The target is a type II toxin-antitoxin system HicA family toxin.

Target sequence: MKLPRDIGGEELANLLRKHGYQTTRQTGSHLRLTSSSRGKEHHVTVPKHKALRVGTLNSLLKDIASYLKMERQLLTEELFKK

Starting antibody Fv, numbered sequentially along each chain: VH: QVQLQESGPGLVKPSETLSLTCTVSGGSINTPGFYQGWIRQPPGKGLEWIGSIYNAEITFYNPSLKSRVTISVDTSKNQFSLKMNSMTAADTAVYYCAREFRSRRRSPGDYGLAFVVYWGQGTLVTVSS VL: QSALTQPPSVSGAPGQRVAISCTGSSANVGSGYGVHWYQQLPRTAPKLLIYGDSKRFSGVPDRFSGSQSGTSASLVITGLQPEDEADYFCQSYDTSLSELVFGTGTKVTVL

Here is the predicted structure of the unmutated complex.
Amino acid sequence: MKLPRDIGGEELANLLRKHGYQTTRQTGSHLRLTSSSRGKEHHVTVPKHKALRVGTLNSLLKDIASYLKMERQLLTEELFKK
Amino acid sequence: QVQLQESGPGLVKPSETLSLTCTVSGGSINTPGFYQGWIRQPPGKGLEWIGSIYNAEITFYNPSLKSRVTISVDTSKNQFSLKMNSMTAADTAVYYCAREFRSRRRSPGDYGLAFVVYWGQGTLVTVSS
Amino acid sequence: QSALTQPPSVSGAPGQRVAISCTGSSANVGSGYGVHWYQQLPRTAPKLLIYGDSKRFSGVPDRFSGSQSGTSASLVITGLQPEDEADYFCQSYDTSLSELVFGTGTKVTVL
Repeated sequence: MKLPRDIGGEELANLLRKHGYQTTRQTGSHLRLTSSSRGKEHHVTVPKHKALRVGTLNSLLKDIASYLKMERQLLTEELFKK
Repeated sequence: QVQLQESGPGLVKPSETLSLTCTVSGGSINTPGFYQGWIRQPPGKGLEWIGSIYNAEITFYNPSLKSRVTISVDTSKNQFSLKMNSMTAADTAVYYCAREFRSRRRSPGDYGLAFVVYWGQGTLVTVSS
Repeated sequence: QSALTQPPSVSGAPGQRVAISCTGSSANVGSGYGVHWYQQLPRTAPKLLIYGDSKRFSGVPDRFSGSQSGTSASLVITGLQPEDEADYFCQSYDTSLSELVFGTGTKVTVL
């Protein structure tokens, strides 16, 4: 599945809430999201850009999918399918 | 990788209740988008969906089987189960537990998904006097 | 219970192309929930090949491809290999019955 080119960091953070990610710290430029849905905590840092670069989004999703024990392609379908 | 394993009896007498359990390892049964279900295959024949459960509570059943099927979850053991009442010889089949991915179609221009990502090994259940 | 219609068997020599049809209705194959395909090797559980009409699942060789139009779908295997000898099932979601519906299955024989 193609990754969206128009999703920002805050929108991604909102979509990830169903997977247990909450914003636990933020700066002017970044959000730190934390999930403990798999027991052990997992932290990701998401730029606040209005549109994340595809490479950045891909790397974040690979990291998140690994933590959630999901295929990255299915995580993408779950998050971004209209 | 997520793995599924069925357990339960391989022989059931006519009119009795089948009880099977599926143990899920390497992933949570309560992962968003993922449903757990049961599918069966009579020897040498096609596949028939029995039912599914989502979020440990919301059940969906094949209308032709609904009156005699119950699917339940034990979240603490990461297991889900099938009970099927009033078994007959026609119910002899390999029973698979399944991990499904589903997403709803939200608007007319959108598409949905509903398919099986992972299957258990299958367990043969024979209904015989 | 209705099943999606597939040919009972198809065959091809190694290296050839085979196609498997899957025919249903507007409530299932045409429902907008995709058509999905499974390979079942002898005495084993089915395994996902294609989901969402044409998307290959992780680890599936690119010689497997899928398509859907109207109330029909197709799985194509190019470069047929001996290990492709198996049963193949299509599957859709029927929105009128709220159920997963499988095809009748197609045995692929490699000559």

Every structure here is computed, and every verdict on binding rests on a prediction about the interface rather than a measurement.

Problem: VH Arg106, in CDR-H3, rests against target Lys82. What does Arg106Trp do?

Solution: The variant comes out behind in the prediction, and the starting design remains the current lead. The model cannot place the complex with confidence, leaving no contacts to interpret. A rigid aromatic may suit this spot less than a flexible, polar side chain.

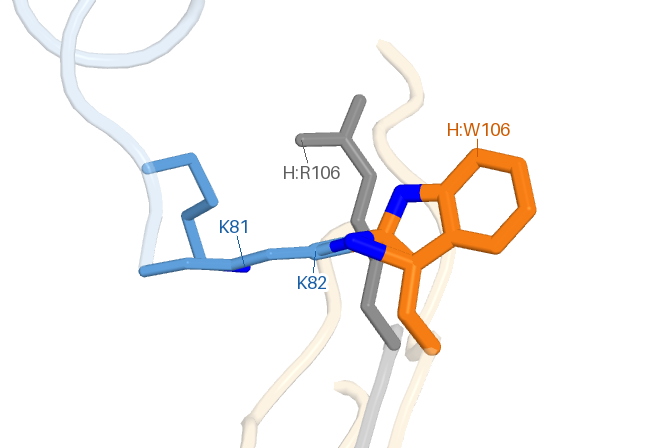
VH Arg106Trp beside target Lys81 and Lys82, with the old side chain gray, the new one orange and target residues blue. These views use one predicted model apiece and draw its polar contacts as dashes; the text counts only contacts that most of the models share.

Problem: VH Ser28, in CDR-H1, only grazes target Arg38. How does Ser28Trp fare?

Solution: Predicted affinity rises, making this the current lead. Trp28 lies against target Arg38, Leu68 and Lys69, while the VH Asn30 backbone and VH Thr31 gain hydrogen bonds to Arg38. The broad indole probably covers nonpolar surface that serine cannot reach, and may steady Arg38 for its neighbors.

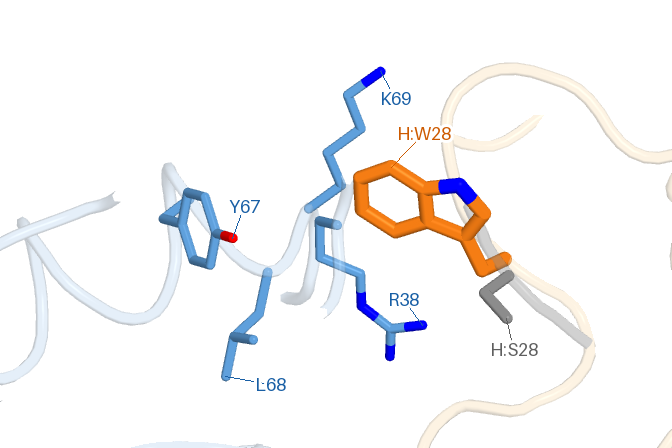
VH Ser28Trp with target Arg38, Tyr67, Leu68 and Lys69.

Problem: This step pairs VH Gly27Ala with VL Phe57Leu. Gly27 brushes target Lys69, and Phe57, in CDR-L2, leans on target Glu71. What follows?

Solution: The calculation favors the pair, and both edits enter the current lead. Ala27 still hardly meets Lys69, but Leu57 settles against target Gln73 and Leu74. VL Tyr51 gains a hydrogen bond to target Glu77, while VH Arg106 moves near the like charge of target Lys18. Leucine may fit the target helix better, or alanine may steady CDR-H1; neither edit is tested alone.

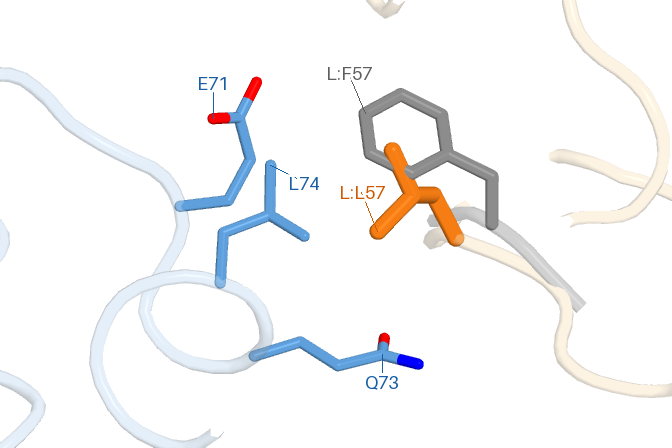
VL Phe57Leu with target Glu71, Gln73 and Leu74.

Problem: VH Gly109, in CDR-H3, has no lasting contact with the target. Does Gly109Ser matter?

Solution: The prediction is essentially unchanged, so the edit is dropped. Ser109 also stays clear of the target, which probably explains the indifference. VH Arg106 leaves target Lys18 for Lys82 without evident benefit.

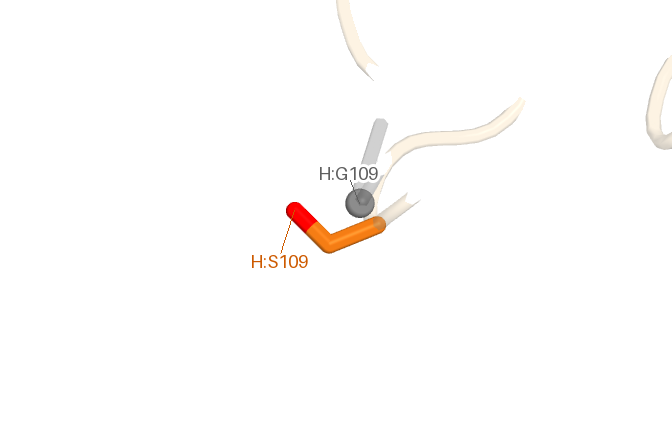
VH Gly109Ser, with no target residue close enough to draw.

Problem: VH Thr31 hydrogen-bonds to target Arg38, and VH Leu113, in CDR-H3, sits against target Glu77. What happens with Thr31Pro and Leu113Ile together?

Solution: By the model, this variant is far less likely to bind, and no reliable arrangement emerges. The current lead stands. Proline removes a hydroxyl and constrains the backbone, while isoleucine branches closer to the main chain than leucine. Either could distort its loop, and the blame cannot be divided.

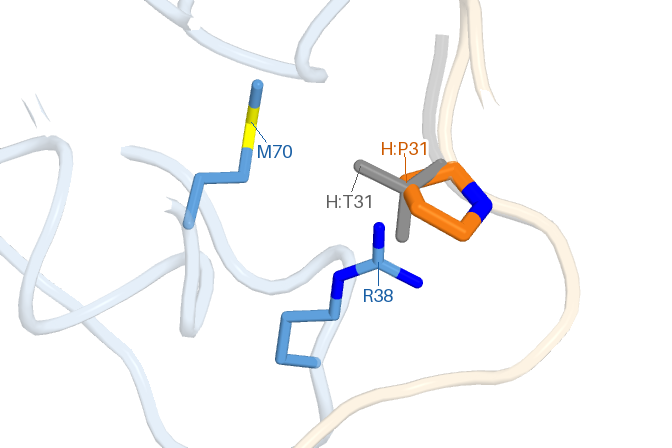
VH Thr31Pro with target Arg38 and Met70.

Problem: In the current lead, VH Trp28 lies against target Arg38 and Lys69. What is the effect of Trp28Ser?

Solution: Predicted affinity falls sharply, and tryptophan stays. Ser28 scarcely reaches Arg38, and the hydrogen bonds from VH Asn30 and Thr31 to that residue disappear. This mirrors the earlier gain and suggests that the large ring supports the surrounding contacts as well as making its own.

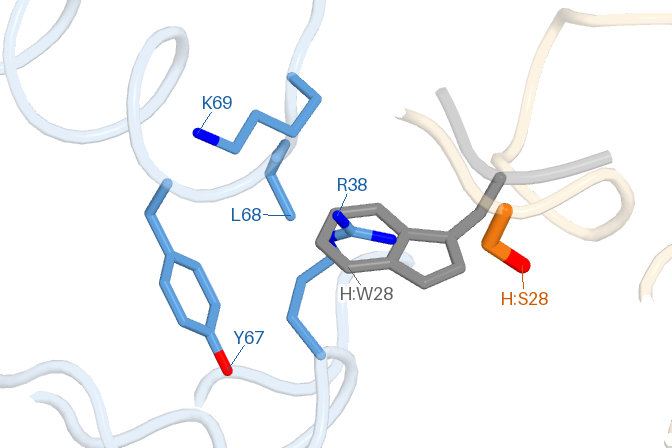
VH Trp28Ser with target Arg38, Tyr67, Leu68 and Lys69.

Problem: Neither VH Glu57, in CDR-H2, nor VH Arg102, in CDR-H3, touches the target consistently. What comes of Glu57Gly with Arg102His?

Solution: The pair finishes about level in the prediction and is not kept. Both new residues remain out of contact. These charges seem to lie too far from the target to matter much, although opposing effects could cancel.

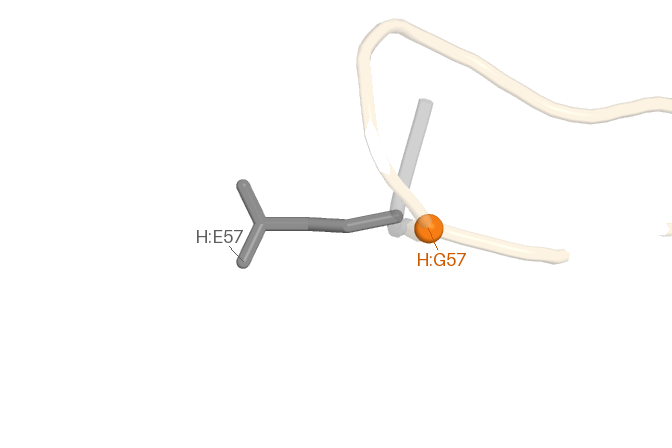
VH Glu57Gly, with no target residue within drawing range.

Problem: VH Trp28Ser now comes with VH Gly33Ser. Trp28 covers target Arg38 and Lys69, while Gly33, also in CDR-H1, just skims target Glu78. Where does this combination land?

Solution: It lands far behind in the prediction and is discarded. Each serine makes only glancing contact, and the VH Asn30 backbone loses its bond to Arg38. VH Phe115 gains contact with target Leu74 and the VL Ser58 backbone bonds to target Gln73, but VL Leu57 slips off Gln73. Removing tryptophan is already very costly alone, so this says little about Ser33.

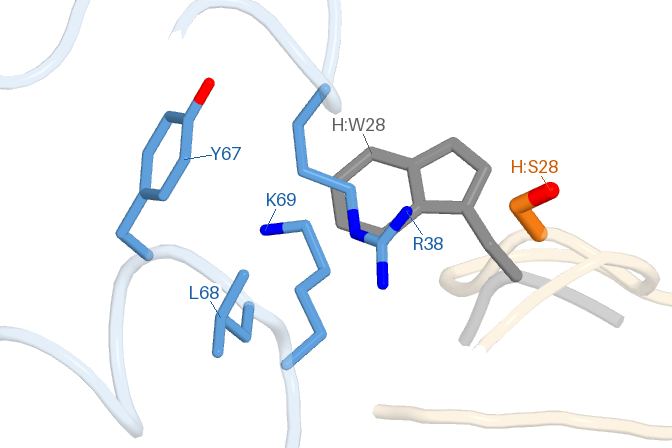
VH Trp28Ser, from the paired edit, with target Arg38, Tyr67, Leu68 and Lys69.

Problem: VH Asp110, in CDR-H3, forms a salt bridge with target Lys81, touches Lys82 and hydrogen-bonds to its backbone. How does the model treat Asp110Pro?

Solution: Predicted affinity holds roughly steady, and the current lead is retained. Pro110 has no persistent target contact, and VH Ser103 and Arg104 also let go of Lys81. These lysines end the target chain and may be mobile and well hydrated, so holding them could be worth little.

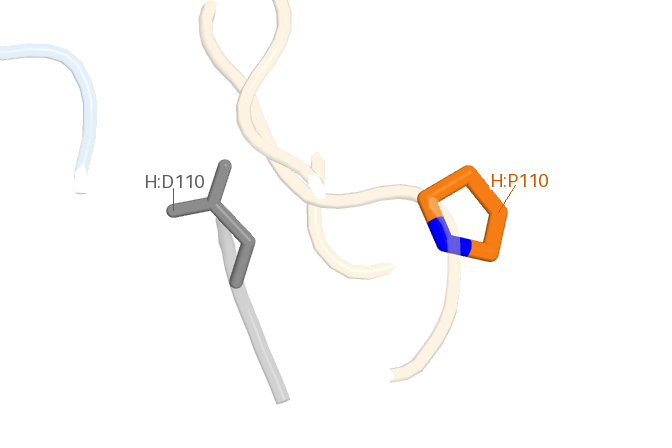
VH Asp110Pro, with the old binder laid onto the new pose and no target residue close enough to draw.

Problem: VH Phe101, in CDR-H3, presses against target Leu74, Glu77 and Glu78. What does Phe101Val bring?

Solution: The calculation strongly disfavors it and finds no trustworthy placement, so phenylalanine stays. Valine is hydrophobic too, but probably too short to span Leu74 and the carbon stems of the glutamates along this helix.

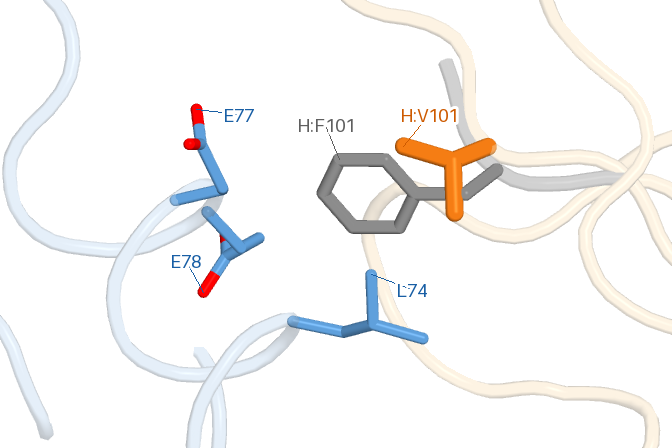
VH Phe101Val with target Leu74, Glu77 and Glu78.

Problem: VL Ser58, in CDR-L2, makes only light contact with target Gln73. What about Ser58Thr?

Solution: The model sees little difference, and the edit is left out. Thr58 meets Gln73 just as lightly, so its extra methyl group apparently finds nothing to cover.

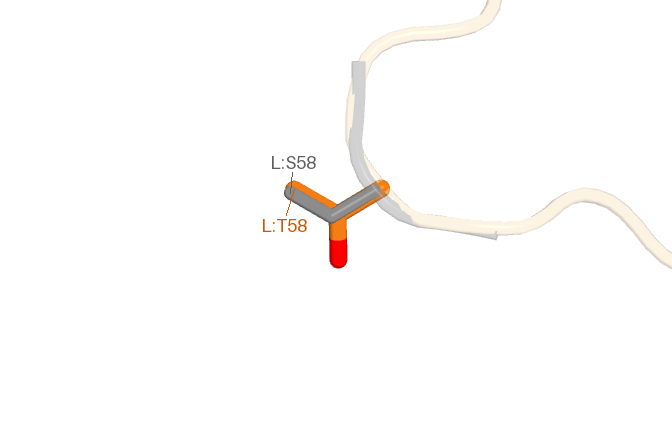
VL Ser58Thr, with no target residue near enough to be shown.

Problem: VH Gly33 sits just within reach of target Glu78. How does Gly33Arg compare?

Solution: It is much less likely to bind, by the model, and glycine is retained. Arg33 touches Glu78 without forming a salt bridge and approaches the positive charge of target Lys18. VH Pro32 loses Lys18 and VH Asp110 loses its packing against target Lys82, despite some new contacts at target Gln73 and Leu74. Repulsion, crowding or the loss of glycine's backbone freedom could each contribute.

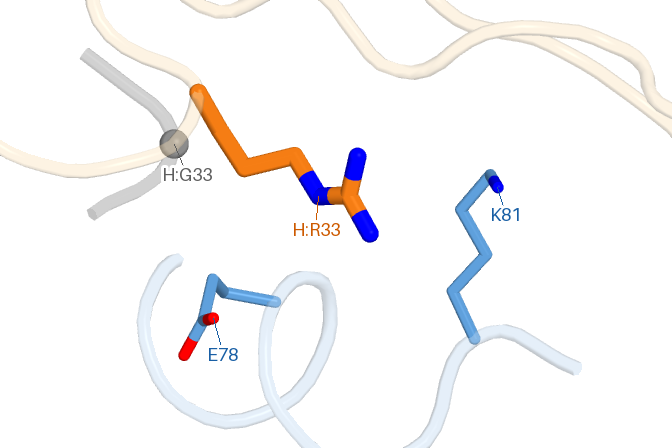
VH Gly33Arg with target Glu78 and Lys81.

Problem: In CDR-H1, VH Thr31 hydrogen-bonds to target Arg38, and VH Pro32 rests on target Lys18 and His19. What results from Thr31Leu with Pro32Tyr?

Solution: The calculation has no clear preference, so the current lead continues. Leu31 lies against target Leu68 and Met70, Tyr32 meets target Lys18 and Glu78, and VH Ser103 gains a hydrogen bond to target Lys81. The new contacts plausibly offset the old ones. Thr31's hydrogen bond is thus replaceable in this setting, and its loss may not explain the earlier Thr31Pro and Leu113Ile result.

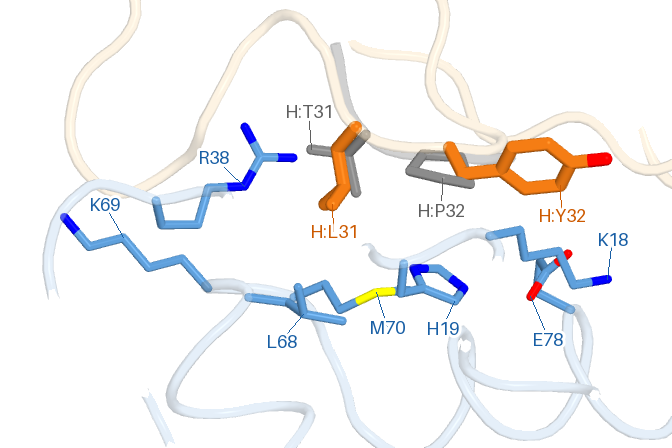
VH Thr31Leu and Pro32Tyr with target Lys18, His19, Arg38, Leu68, Met70 and Glu78.

Problem: VH Ser103, in CDR-H3, touches target Lys81. Does Ser103Thr shift the prediction?

Solution: Predicted affinity barely moves, and the edit is not adopted. Thr103 keeps the Lys81 contact, probably because a similarly short, polar side chain reaches nothing new.

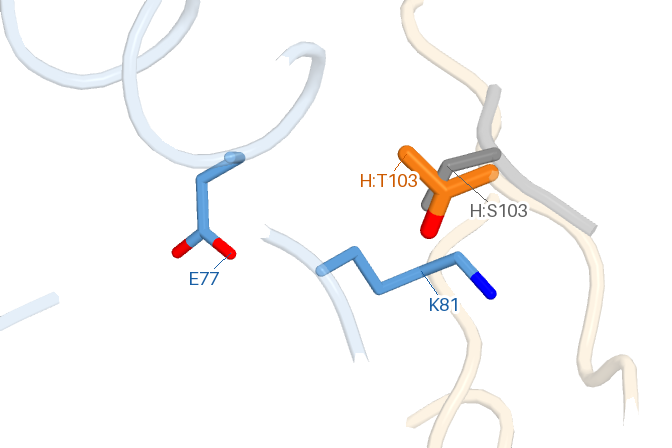
VH Ser103Thr with target Glu77 and Lys81.

Problem: This step combines VH Ser103Arg with VL Lys55Ser. Ser103 contacts target Lys81, while Lys55, in CDR-L2, forms a salt bridge with target Glu77. What is the net effect?

Solution: The pair comes out ahead in the prediction and becomes the current lead. Arg103 lies along Glu77, takes over the salt bridge and hydrogen-bonds to the backbone of target Glu77 and Phe80. Ser55 only brushes target Gln73. VH Arg106 bonds to the backbone of target Glu78 and VH Tyr111 settles on Glu77, while VH Arg104 and Asp110 give up their bonds to Lys81.

Arginine seems well suited to the exposed carbonyls where the target helix ends, and removing Lys55 may spare it a competing positive charge. The gain belongs to the pair, since neither edit is isolated.

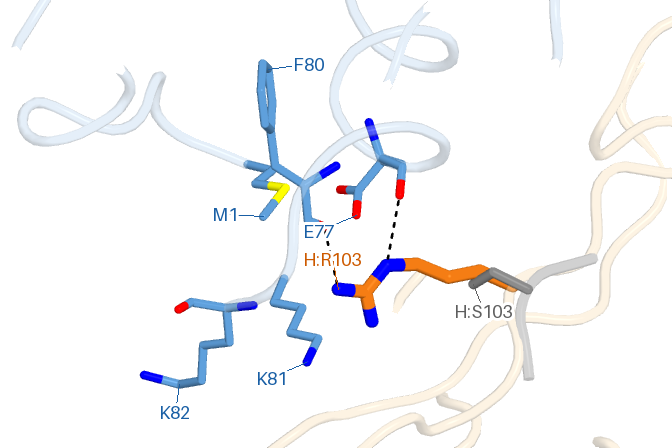
VH Ser103Arg with target Met1, Glu77, Phe80, Lys81 and Lys82.

Problem: VH Ala27 hardly touches target Lys69, while VH Tyr111, in CDR-H3, rests on target Glu77 and hydrogen-bonds to it. How do Ala27Leu and Tyr111Trp perform together?

Solution: Predicted affinity falls, and neither is carried forward. Leu27 remains peripheral, and Trp111 holds no stable target contact. VH Arg103 loses its packing on Glu77 and its bond to target Phe80, and VH Arg106 releases target Glu78, although VL Tyr51 regains a bond to Glu77. Replacing tyrosine's hydroxyl and enlarging the ring may unsettle this network, but a cost from Leu27 cannot be excluded.

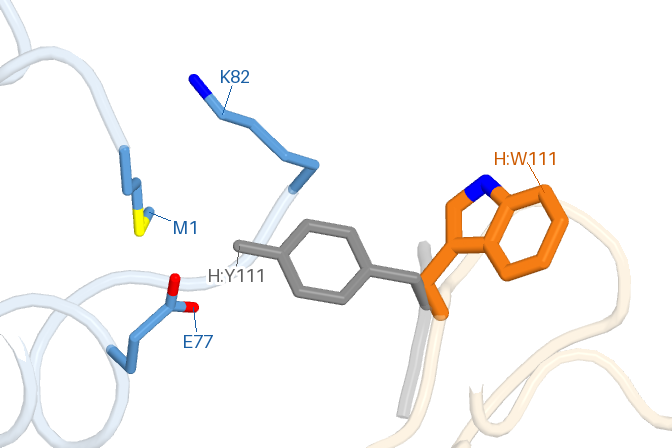
VH Tyr111Trp with target Met1, Glu77 and Lys82.

Problem: VH Gly33 skims target Glu78, and VL Leu57 lies against target Gln73 and Leu74. What do VH Gly33Glu and VL Leu57Gln do?

Solution: The pair is heavily disfavored by the calculation and is set aside. With the complex too uncertain to read, any explanation is tentative. Glu33 could crowd or repel Glu78, and Gln57 would put a polar amide beside Leu74. Either might be responsible.

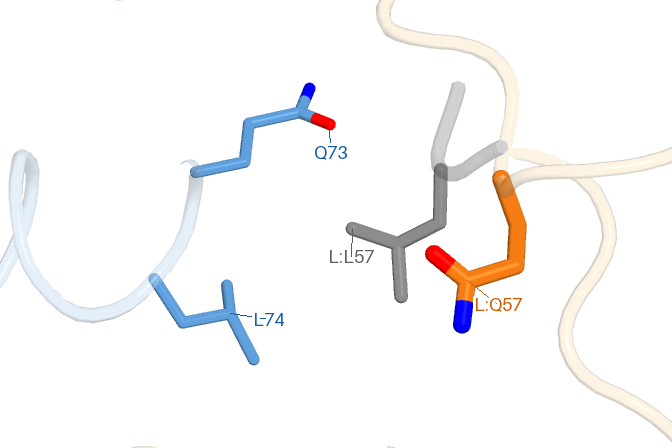
VL Leu57Gln with target Gln73 and Leu74, the variant laid onto the earlier design's pose.

The best design overall carries VH Gly27Ala, Ser28Trp and Ser103Arg, with VL Lys55Ser and Phe57Leu. It comes out far ahead of the start in the prediction, and its interface is modelled with confidence.

Final sequence: VH: QVQLQESGPGLVKPSETLSLTCTVSGAWINTPGFYQGWIRQPPGKGLEWIGSIYNAEITFYNPSLKSRVTISVDTSKNQFSLKMNSMTAADTAVYYCAREFRRRRRSPGDYGLAFVVYWGQGTLVTVSS VL: QSALTQPPSVSGAPGQRVAISCTGSSANVGSGYGVHWYQQLPRTAPKLLIYGDSSRLSGVPDRFSGSQSGTSASLVITGLQPEDEADYFCQSYDTSLSELVFGTGTKVTVL

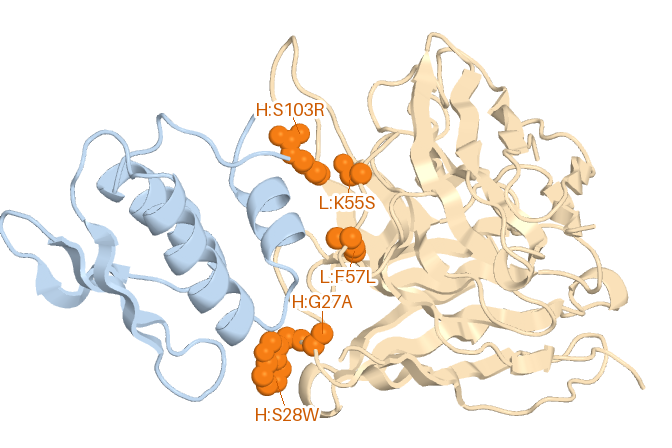
The final complex, with the target pale blue, the binder pale orange and side chains that differ from the start as orange spheres.

Against this target, the predictions favor large aromatics at two sites: VH Trp28 over target Arg38, Leu68 and Lys69, and VH Phe101 across target Leu74, Glu77 and Glu78. Single edits support both. Target Met70 and Leu74 offer further nonpolar surface, with VH Phe34 touching both and VH Val117 and VL Leu57 meeting Leu74, though these are not tested individually.

Around target Glu77 and the backbone at the end of its helix, the calculation favors long, positive hydrogen-bond donors and a tyrosine hydroxyl: VH Arg103, introduced alongside VL Ser55, with VH Arg106 and Tyr111. The modelled hydrogen bonds from VH Tyr118 to target Glu71 and from VL Tyr51 to target Gln73 complete the interface, although those tyrosines are never edited.

The salt bridge to target Lys81 appears dispensable, and the modest edits away from the contact surface change little. The predictions argue for keeping VH Gly33 and against shrinking VH Trp28 or Phe101 or putting tryptophan at VH 106. Proline at VH 31, isoleucine at VH 113, leucine at VH 27, tryptophan at VH 111 and glutamine at VL 57 also call for caution, though each is disfavored only as part of a pair.